User: What chemical problem does this site on the HIRAN domain-containing protein pose for a nanobody?

Model: It mixes exposed hydrophobic side chains with charged groups and backbone, so a binder must cover the greasy parts while giving polar atoms partners. Nothing here has been made or assayed; structures and outcomes alike are computed.

User: Both chains are numbered sequentially, not by an antibody scheme.

Target: MSQMRTYIVGSVHHKGAREAIADLRTDEVLTLRREPHNQYDRNAVAVYDACGQMLGYIPRQDAPAVAKVLDLKLPAVAKCRAKGTTSVEINWETKQYEQQP

Starting nanobody: QVQLQESGGGSVQAGGSLRLSCVASGSILRILVMDWYRQAPGKQRELVAGIFARGRTMYGDFVKGRFTISRDNAKNTVYLQMDSLKPEDTAVYYCAAIALDSRLLQVTYWGHGTQVTVSS

Computed backbone of the complex, before any changes:
């Protein structure tokens, strides 16, 4: 298992996001949705809470790594690291490299 | 693990309606959200609508109340009701599911797509 610590940005642009973040519990599972055609960032990864509330995005400096995980279809999980914060821990399955054609 | 099958596409005149269906099968107990995307020739794939396991829905800005996503949990089926169709809605519509596997890790599954054609 590989791990990254990151956070959620842009929550101010999403109605209800600040309130939803304040209600997050430690280790609450978050949903990642890939947006490969986002006009501002081709690596964009959107973050939602368990109720479907849009919370924001993975920051541009971390987005390429997370996007690669999702684009390679590697199983991954994102969790709130600390109650009421934008802090996120992402874990993903790491397999031995297979020679690709 | 999760297989998705779309149906309900076809041709319709502008102003008409279509209802798309997406049936999920396989290891469906841990689906977090089911989405409809569309992709028109020469354009980027875009989110049309999504419905989370707890019932919250969301729509792309272009929908403007013309489409409604819904779910029948007993049939593991998600629907997209499309009303007031415009030629601009012509695209292949794809069903997608974001689900957790047995290790509670997120995986995204895609259907094969269904063609919607709206003529003037």
């Amino acid at each position: 298992m590989s791990q990254m610590r990151t956070y959620i940005v842009g929550s101010v642009h999403h109605k209800g996001a600040r309130e939803a973040i304040a209600d997050l519990r430690t280790d609450e599972v978050l949903t990642l949705r890939r947006e490969p055609h986002n006009q501002y960032d081709r690596n964009a990864v959107a973050v939602y809470d368990a109720c479907g509330q849009m919370l924001g995005y993975i920051p541009r400096q971390d987005a390429p790594a997370v996007a690669k995980v999702l684009d390679l279809k590697l199983p991954a999980v994102a969790k709130c690291r600390a109650k009421g914060t934008t802090s996120v821990e992402i874990n993903w399955e790491t397999k031995q490299y297979e020679q690709q054609p | 693990q999760v297989q998705l099958q779309e149906s309900g596409g076809g041709s319709v005149q502008a102003g008409g309606s279509l209802r798309l269906s997406c049936v999920a099968s396989g290891s469906i107990l841990r689906i977090l959200v089911m989405d409809w995307y569309r992709q028109a020739p020469g354009k980027q794939r875009e989110l049309v609508a999504g419905i989370f396991a707890r019932g919250r829905t969301m729509y792309g800005d272009f929908v403007k109340g013309r489409f409604t996503i819904s779910r029948d949990n007993a049939k593991n089926t998600v629907y997209l009701q499309m009303d007031s169709l415009k030629p601009e809605d012509t695209a292949v519509y794809y069903c997608a599911a974001i689900a957790l596997d047995s290790r509670l890790l997120q995986v995204t599954y895609w259907g094969h797509g269904t063609q919607v054609t709206v003529s003037s």

The first round is Arg54Lys + Asp101Glu. What happens?

Model: Binder Arg54 rests against target Cys51, and binder Asp101 grazes target Pro75. The modelled interface deteriorates, so the start stays. No reliable pose emerges, and neither swap can be blamed alone.

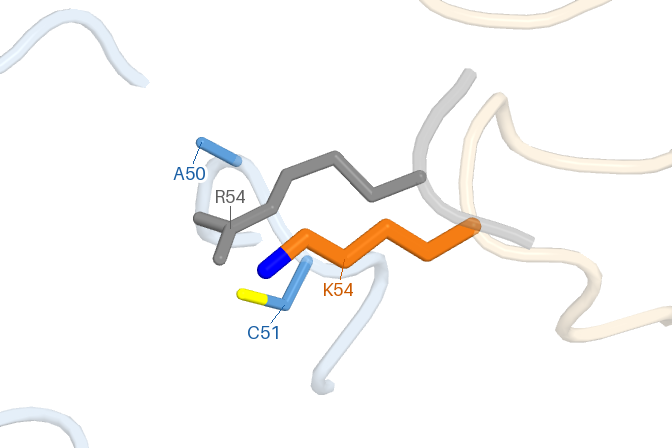
Arg54Lys near target Ala50 and Cys51, with the old side chain gray, the new one orange and target residues blue. In every panel, a dashed line is a polar contact in that particular model; some don't hold up in repeat predictions, and the text doesn't count them.

User: What about Asp35Glu + Leu105Met?

Model: Binder Asp35 forms a salt bridge with target Arg33, while binder Leu105 nestles among target Met1, Pro75, Ala76, Val77 and Glu93. The predicted effect is neutral, and neither is kept. Glu35 preserves the bridge, and Met105 trades Glu93 for Trp92. Binder Tyr37 gains a hydrogen bond to target Arg33, perhaps offsetting lost CDR2 packing.

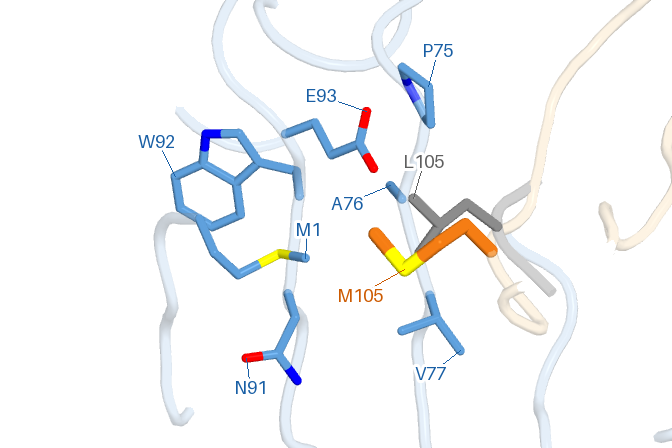
Leu105Met beside target Met1, Pro75, Val77 and Trp92.

User: And Phe52Met + Leu104Gly?

Model: Binder Phe52 lies against target Tyr48 and Gly52; binder Leu104 only brushes target Val77. The pair performs about the same in silico and is not kept. Met52 retains Gly52 but loses Tyr48, and the swaps could be masking each other.

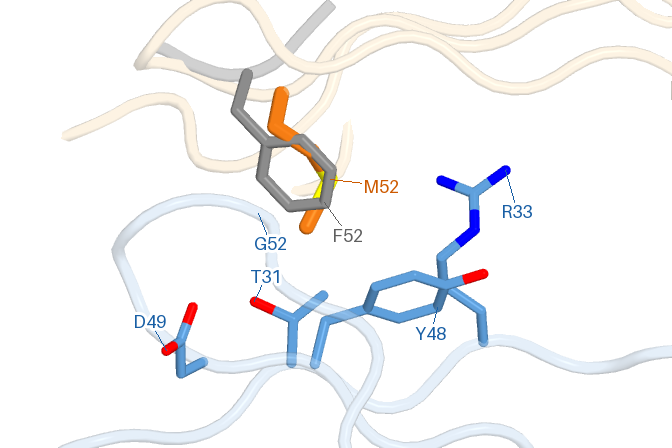
Phe52Met near target Tyr48 and Gly52.

User: How does Asp101Glu + Arg103Asn fare?

Model: Binder Asp101 skims target Pro75, and binder Arg103 pairs with target Glu93. The variant is inferior by the score, with no dependable pose. Neutral asparagine cannot form that salt bridge, though Glu101 may also contribute.

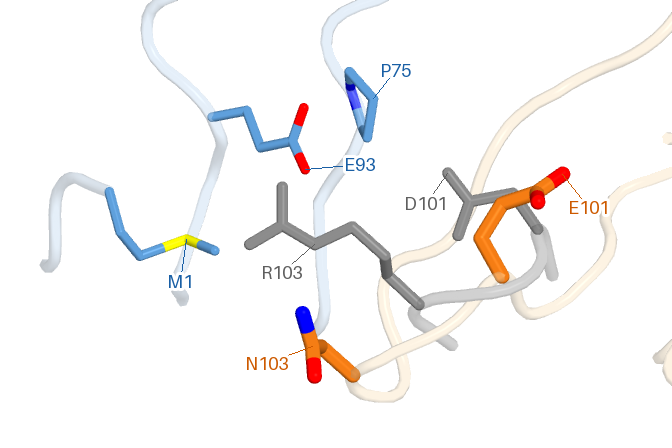
Arg103Asn and Asp101Glu with target Met1, Pro75 and Glu93.

User: What does Leu32Phe do?

Model: Binder Leu32, in CDR1, just reaches target Thr31. The swap is expected to reduce affinity, and the binder's placement becomes uncertain. A rigid ring may fit poorly here.

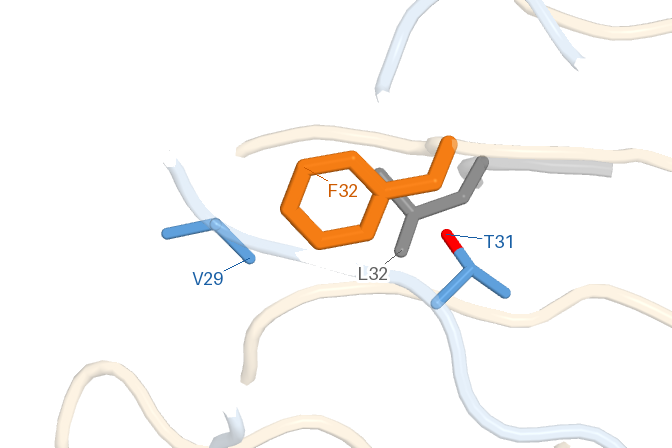
Leu32Phe near target Val29 and Thr31.

User: And Leu105Ile?

Model: Binder Leu105 occupies the patch around target Pro75 and Val77. Its isomer underperforms in silico and yields no trustworthy pose. Leucine and the tolerated methionine are both unbranched at the beta carbon, so isoleucine's branch there may crowd the fit.

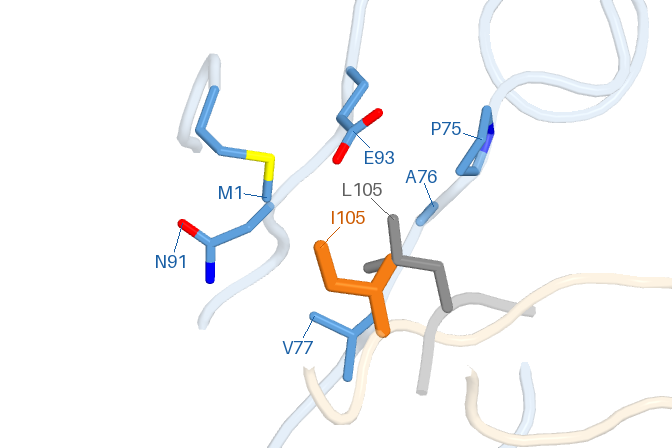
Leu105Ile among target Met1, Pro75, Ala76 and Val77.

User: What comes of Leu29Ala + Leu32Arg?

Model: Binder Leu29 has no lasting target contact, and binder Leu32 grazes target Thr31. The modelled interface improves, making this the best design so far. Arg32 hydrogen-bonds to the backbone of target Val29 and lies against Val29 and Ala50; binder Leu100 also meets Val29. Arginine's reach and polar tip plausibly help, but Ala29, though still out of contact, may share the credit.

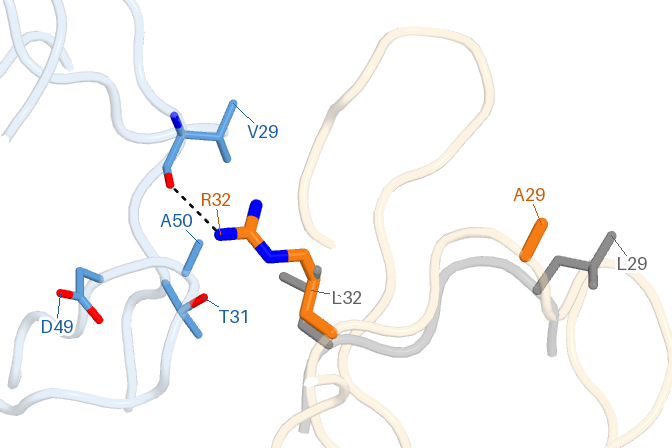
Leu32Arg and Leu29Ala with target Val29, Thr31 and Ala50.

User: On that new background, what about Phe52Ile?

Model: Binder Phe52 covers target Tyr48 and Gly52. The predicted effect is strongly negative, leaving no reliable pose. A flat ring, or flexible methionine, may settle on this surface where a short, branched side chain cannot.

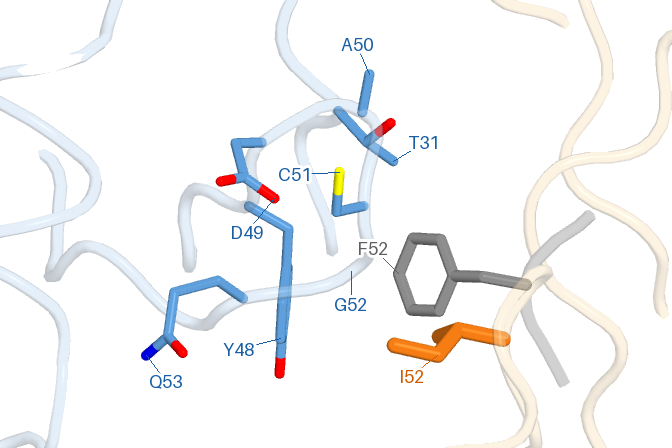
Phe52Ile near target Tyr48 and Gly52.

User: And Arg103Ser?

Model: Binder Arg103 supplies the salt bridge to target Glu93. Serine is expected to reduce affinity, and the pose is unresolved. It probably lacks both the charge and the reach.

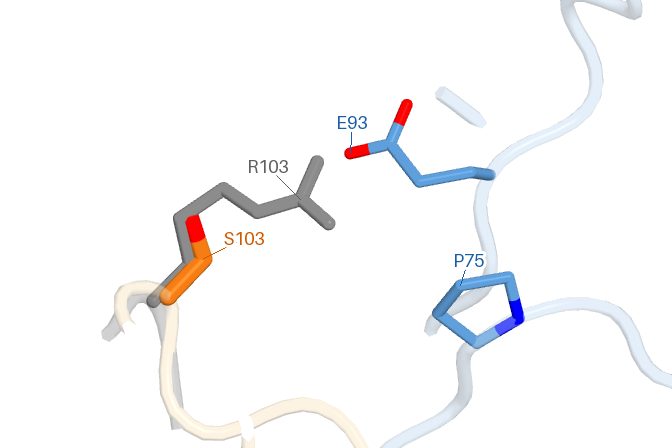
Arg103Ser with target Pro75 and Glu93.

User: How about Asp101Leu?

Model: Binder Asp101 makes only glancing contact with target Pro75. The modelled interface deteriorates sharply, with no settled pose. That contact cannot explain it. Since both Glu101 variants also fared poorly, a short polar side chain may support CDR3's shape.

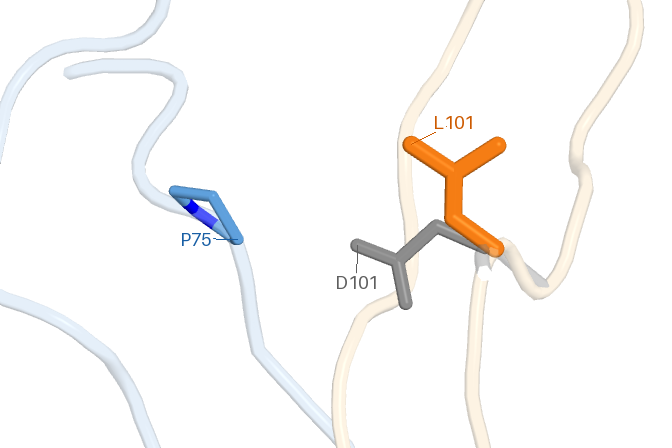
Asp101Leu beside target Pro75.

User: What happens with Val33Ala?

Model: Binder Val33 lightly brushes target Thr31 and Arg33. Alanine is far inferior by the score and gives no credible pose. Valine may brace neighboring binder residues, though the contacts do not show why.

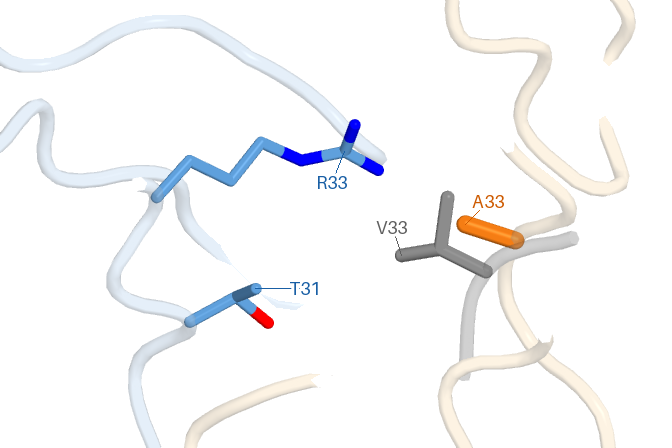
Val33Ala near target Thr31 and Arg33.

User: And Arg103Met?

Model: The starting point is again binder Arg103's bridge to target Glu93. This variant underperforms badly in silico and cannot be placed reliably. Methionine offers length without charge, so, taken with serine and asparagine, it suggests the charged tip matters.

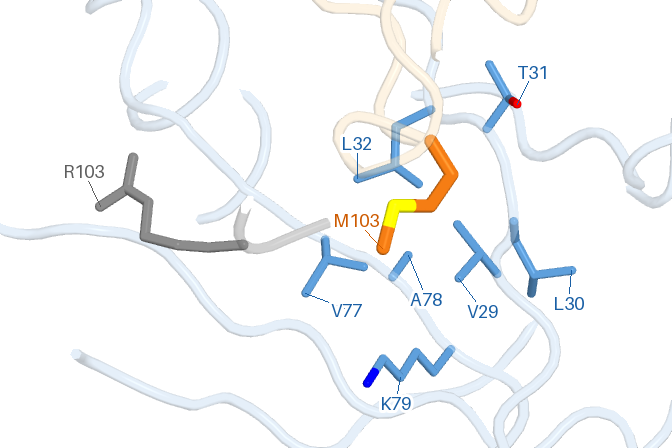
Arg103Met laid onto the earlier design's pose, with target Val29, Thr31, Leu32 and Val77.

User: What about Arg32Leu + Leu104Tyr?

Model: Binder Arg32 engages target Val29 and Ala50, while binder Leu104 skims target Val77. The predicted effect is negative. Leu32 gives up those contacts and merely grazes target Thr31, and Tyr104 gains nothing. This fits a useful role for Arg32, though tyrosine may carry its own cost.

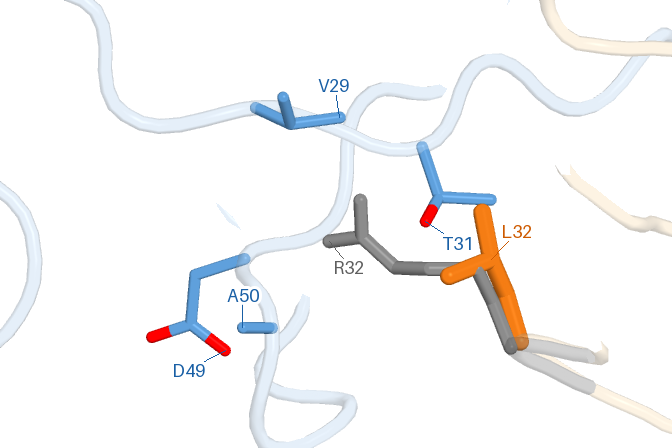
Arg32Leu near target Val29, Thr31 and Ala50.

User: How does Arg56Trp do?

Model: Binder Arg56 lies along target Gly52 and Gln53, hydrogen-bonding to Gly52's backbone and to Gln53. Tryptophan is expected to reduce affinity greatly, and no dependable pose remains. Its bulky ring probably cannot reproduce those bonds.

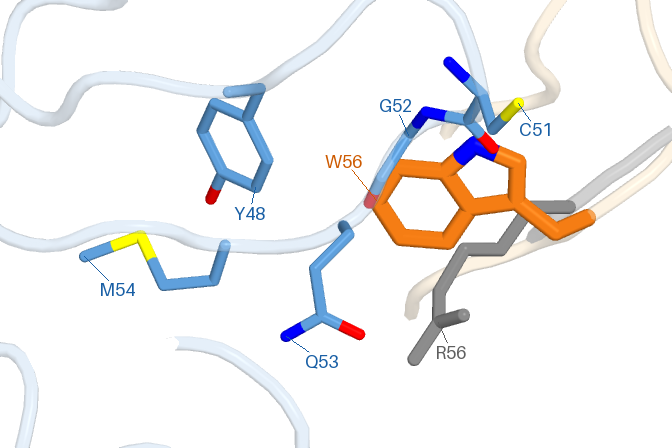
Arg56Trp laid onto the earlier design's pose, near target Tyr48, Gly52 and Gln53.

User: And Ile28Gly + Arg30Lys?

Model: Neither of these binder CDR1 residues touches the target consistently. The pair outperforms the best design so far in silico and replaces it. The new residues make no lasting contact either, so any benefit may be indirect, perhaps through loop shape, and cannot be assigned to one swap.

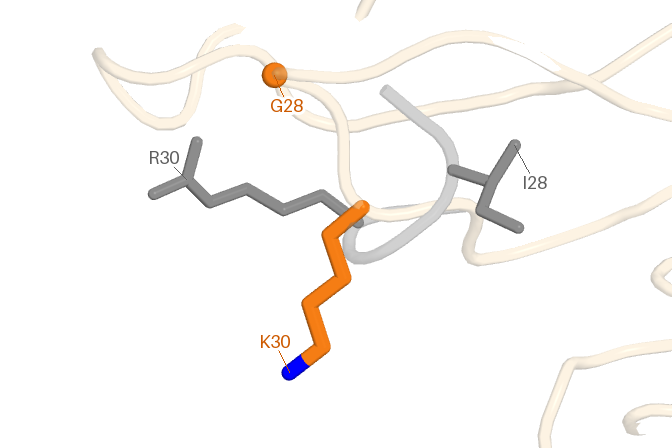
Ile28Gly and Arg30Lys, with the old binder laid onto the new pose and no target residue close enough to draw.

User: What does Met58Leu change?

Model: Binder Met58 contacts target Arg33 and Tyr48. The modelled interface is about as good as before, so methionine stays. Leu58 holds only Tyr48, and binder Ile98 also loses target Arg33, suggesting some slack in this packing.

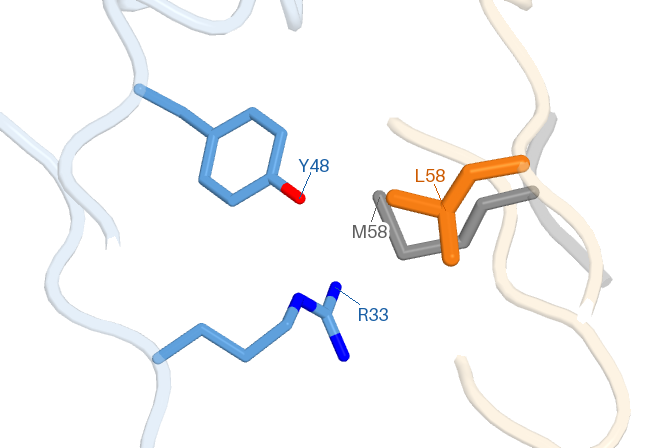
Met58Leu beside target Arg33 and Tyr48.

User: What about Arg54Lys alone?

Model: Binder Arg54 sits against target Cys51. Lysine is superior by the score and is carried forward. It keeps the same contact, which leaves the gain unexplained. The first round's setback may therefore reflect Asp101Glu, although the background has changed too.

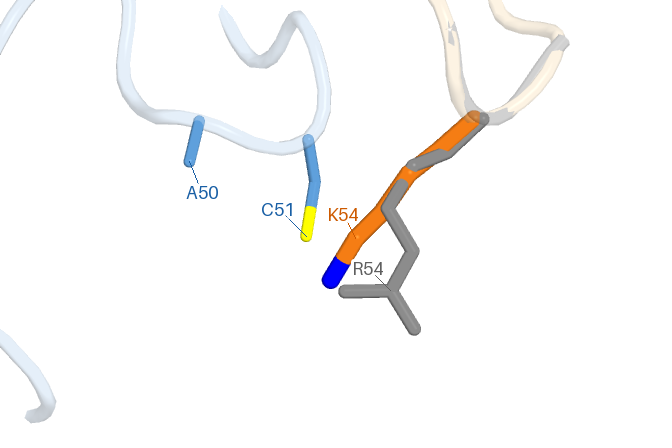
Arg54Lys near target Ala50 and Cys51.

User: And Leu104Gly alone?

Model: Binder Leu104 has only marginal contact with target Val77. The predicted effect is positive, and glycine is kept. That contact remains marginal, while binder Arg32 and Gln106 lose packing against target Ala50 and Leu32, respectively. Contacts do not explain the gain. Glycine may ease the CDR3 turn, a benefit Phe52Met could have hidden earlier.

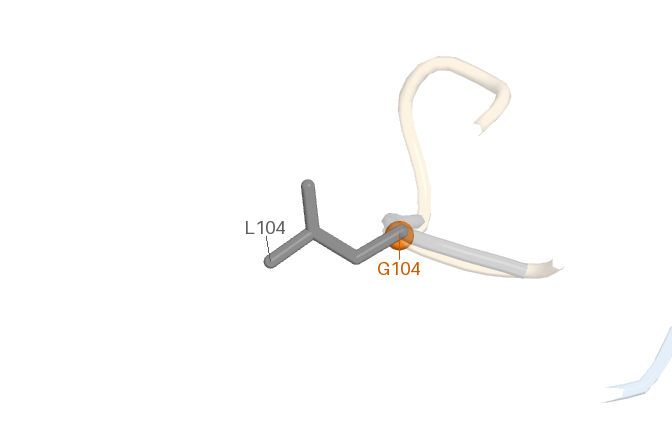
Leu104Gly, with no target residue close enough to draw.

User: Which design comes out best overall?

Model: The one carrying Ile28Gly + Leu29Ala + Arg30Lys + Leu32Arg + Arg54Lys + Leu104Gly. It far outperforms the start in silico, with a confidently modelled interface.

Final nanobody: QVQLQESGGGSVQAGGSLRLSCVASGSGAKIRVMDWYRQAPGKQRELVAGIFAKGRTMYGDFVKGRFTISRDNAKNTVYLQMDSLKPEDTAVYYCAAIALDSRGLQVTYWGHGTQVTVSS

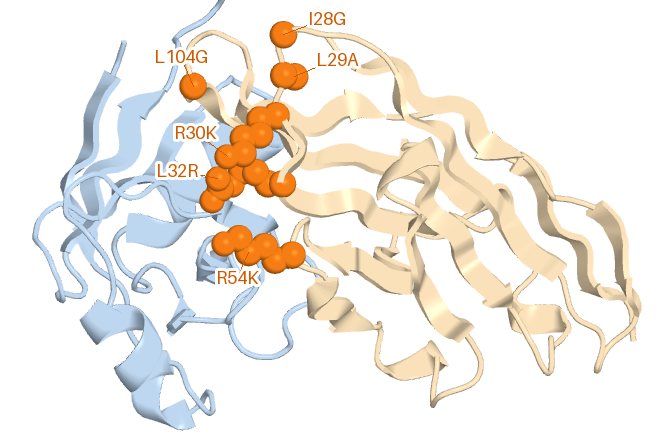
The final complex, with the target pale blue, the binder pale orange and side chains that differ from the start as orange spheres.

User: So what does this target want from a binder?

Model: The predictions favor complementary charges: binder Arg103 facing target Glu93, and an acid at binder position 35 facing target Arg33. They favor long hydrogen-bond donors, with binder Arg32 reaching target Val29 and Thr31, and binder Arg56 reaching target Gln53.

For packing, they favor binder Phe52 and methionine or leucine at 58 against target Tyr48, and binder Leu105, or possibly methionine, on the target's Pro75 to Val77 patch. Binder Gln106 adds hydrogen bonds to the backbone of target Leu32 and Ala76, and framework Gln44 and Arg45 hold target His37, though none of the three is varied. At the binder's margins, Lys54 and Gly104 are preferred.

The predictions disfavor isoleucine at binder positions 52 and 105, aromatic rings at 32 and 56, and loss of charge at 103. They also favor keeping binder Val33 and Asp101, where light contact does not mean freedom to change.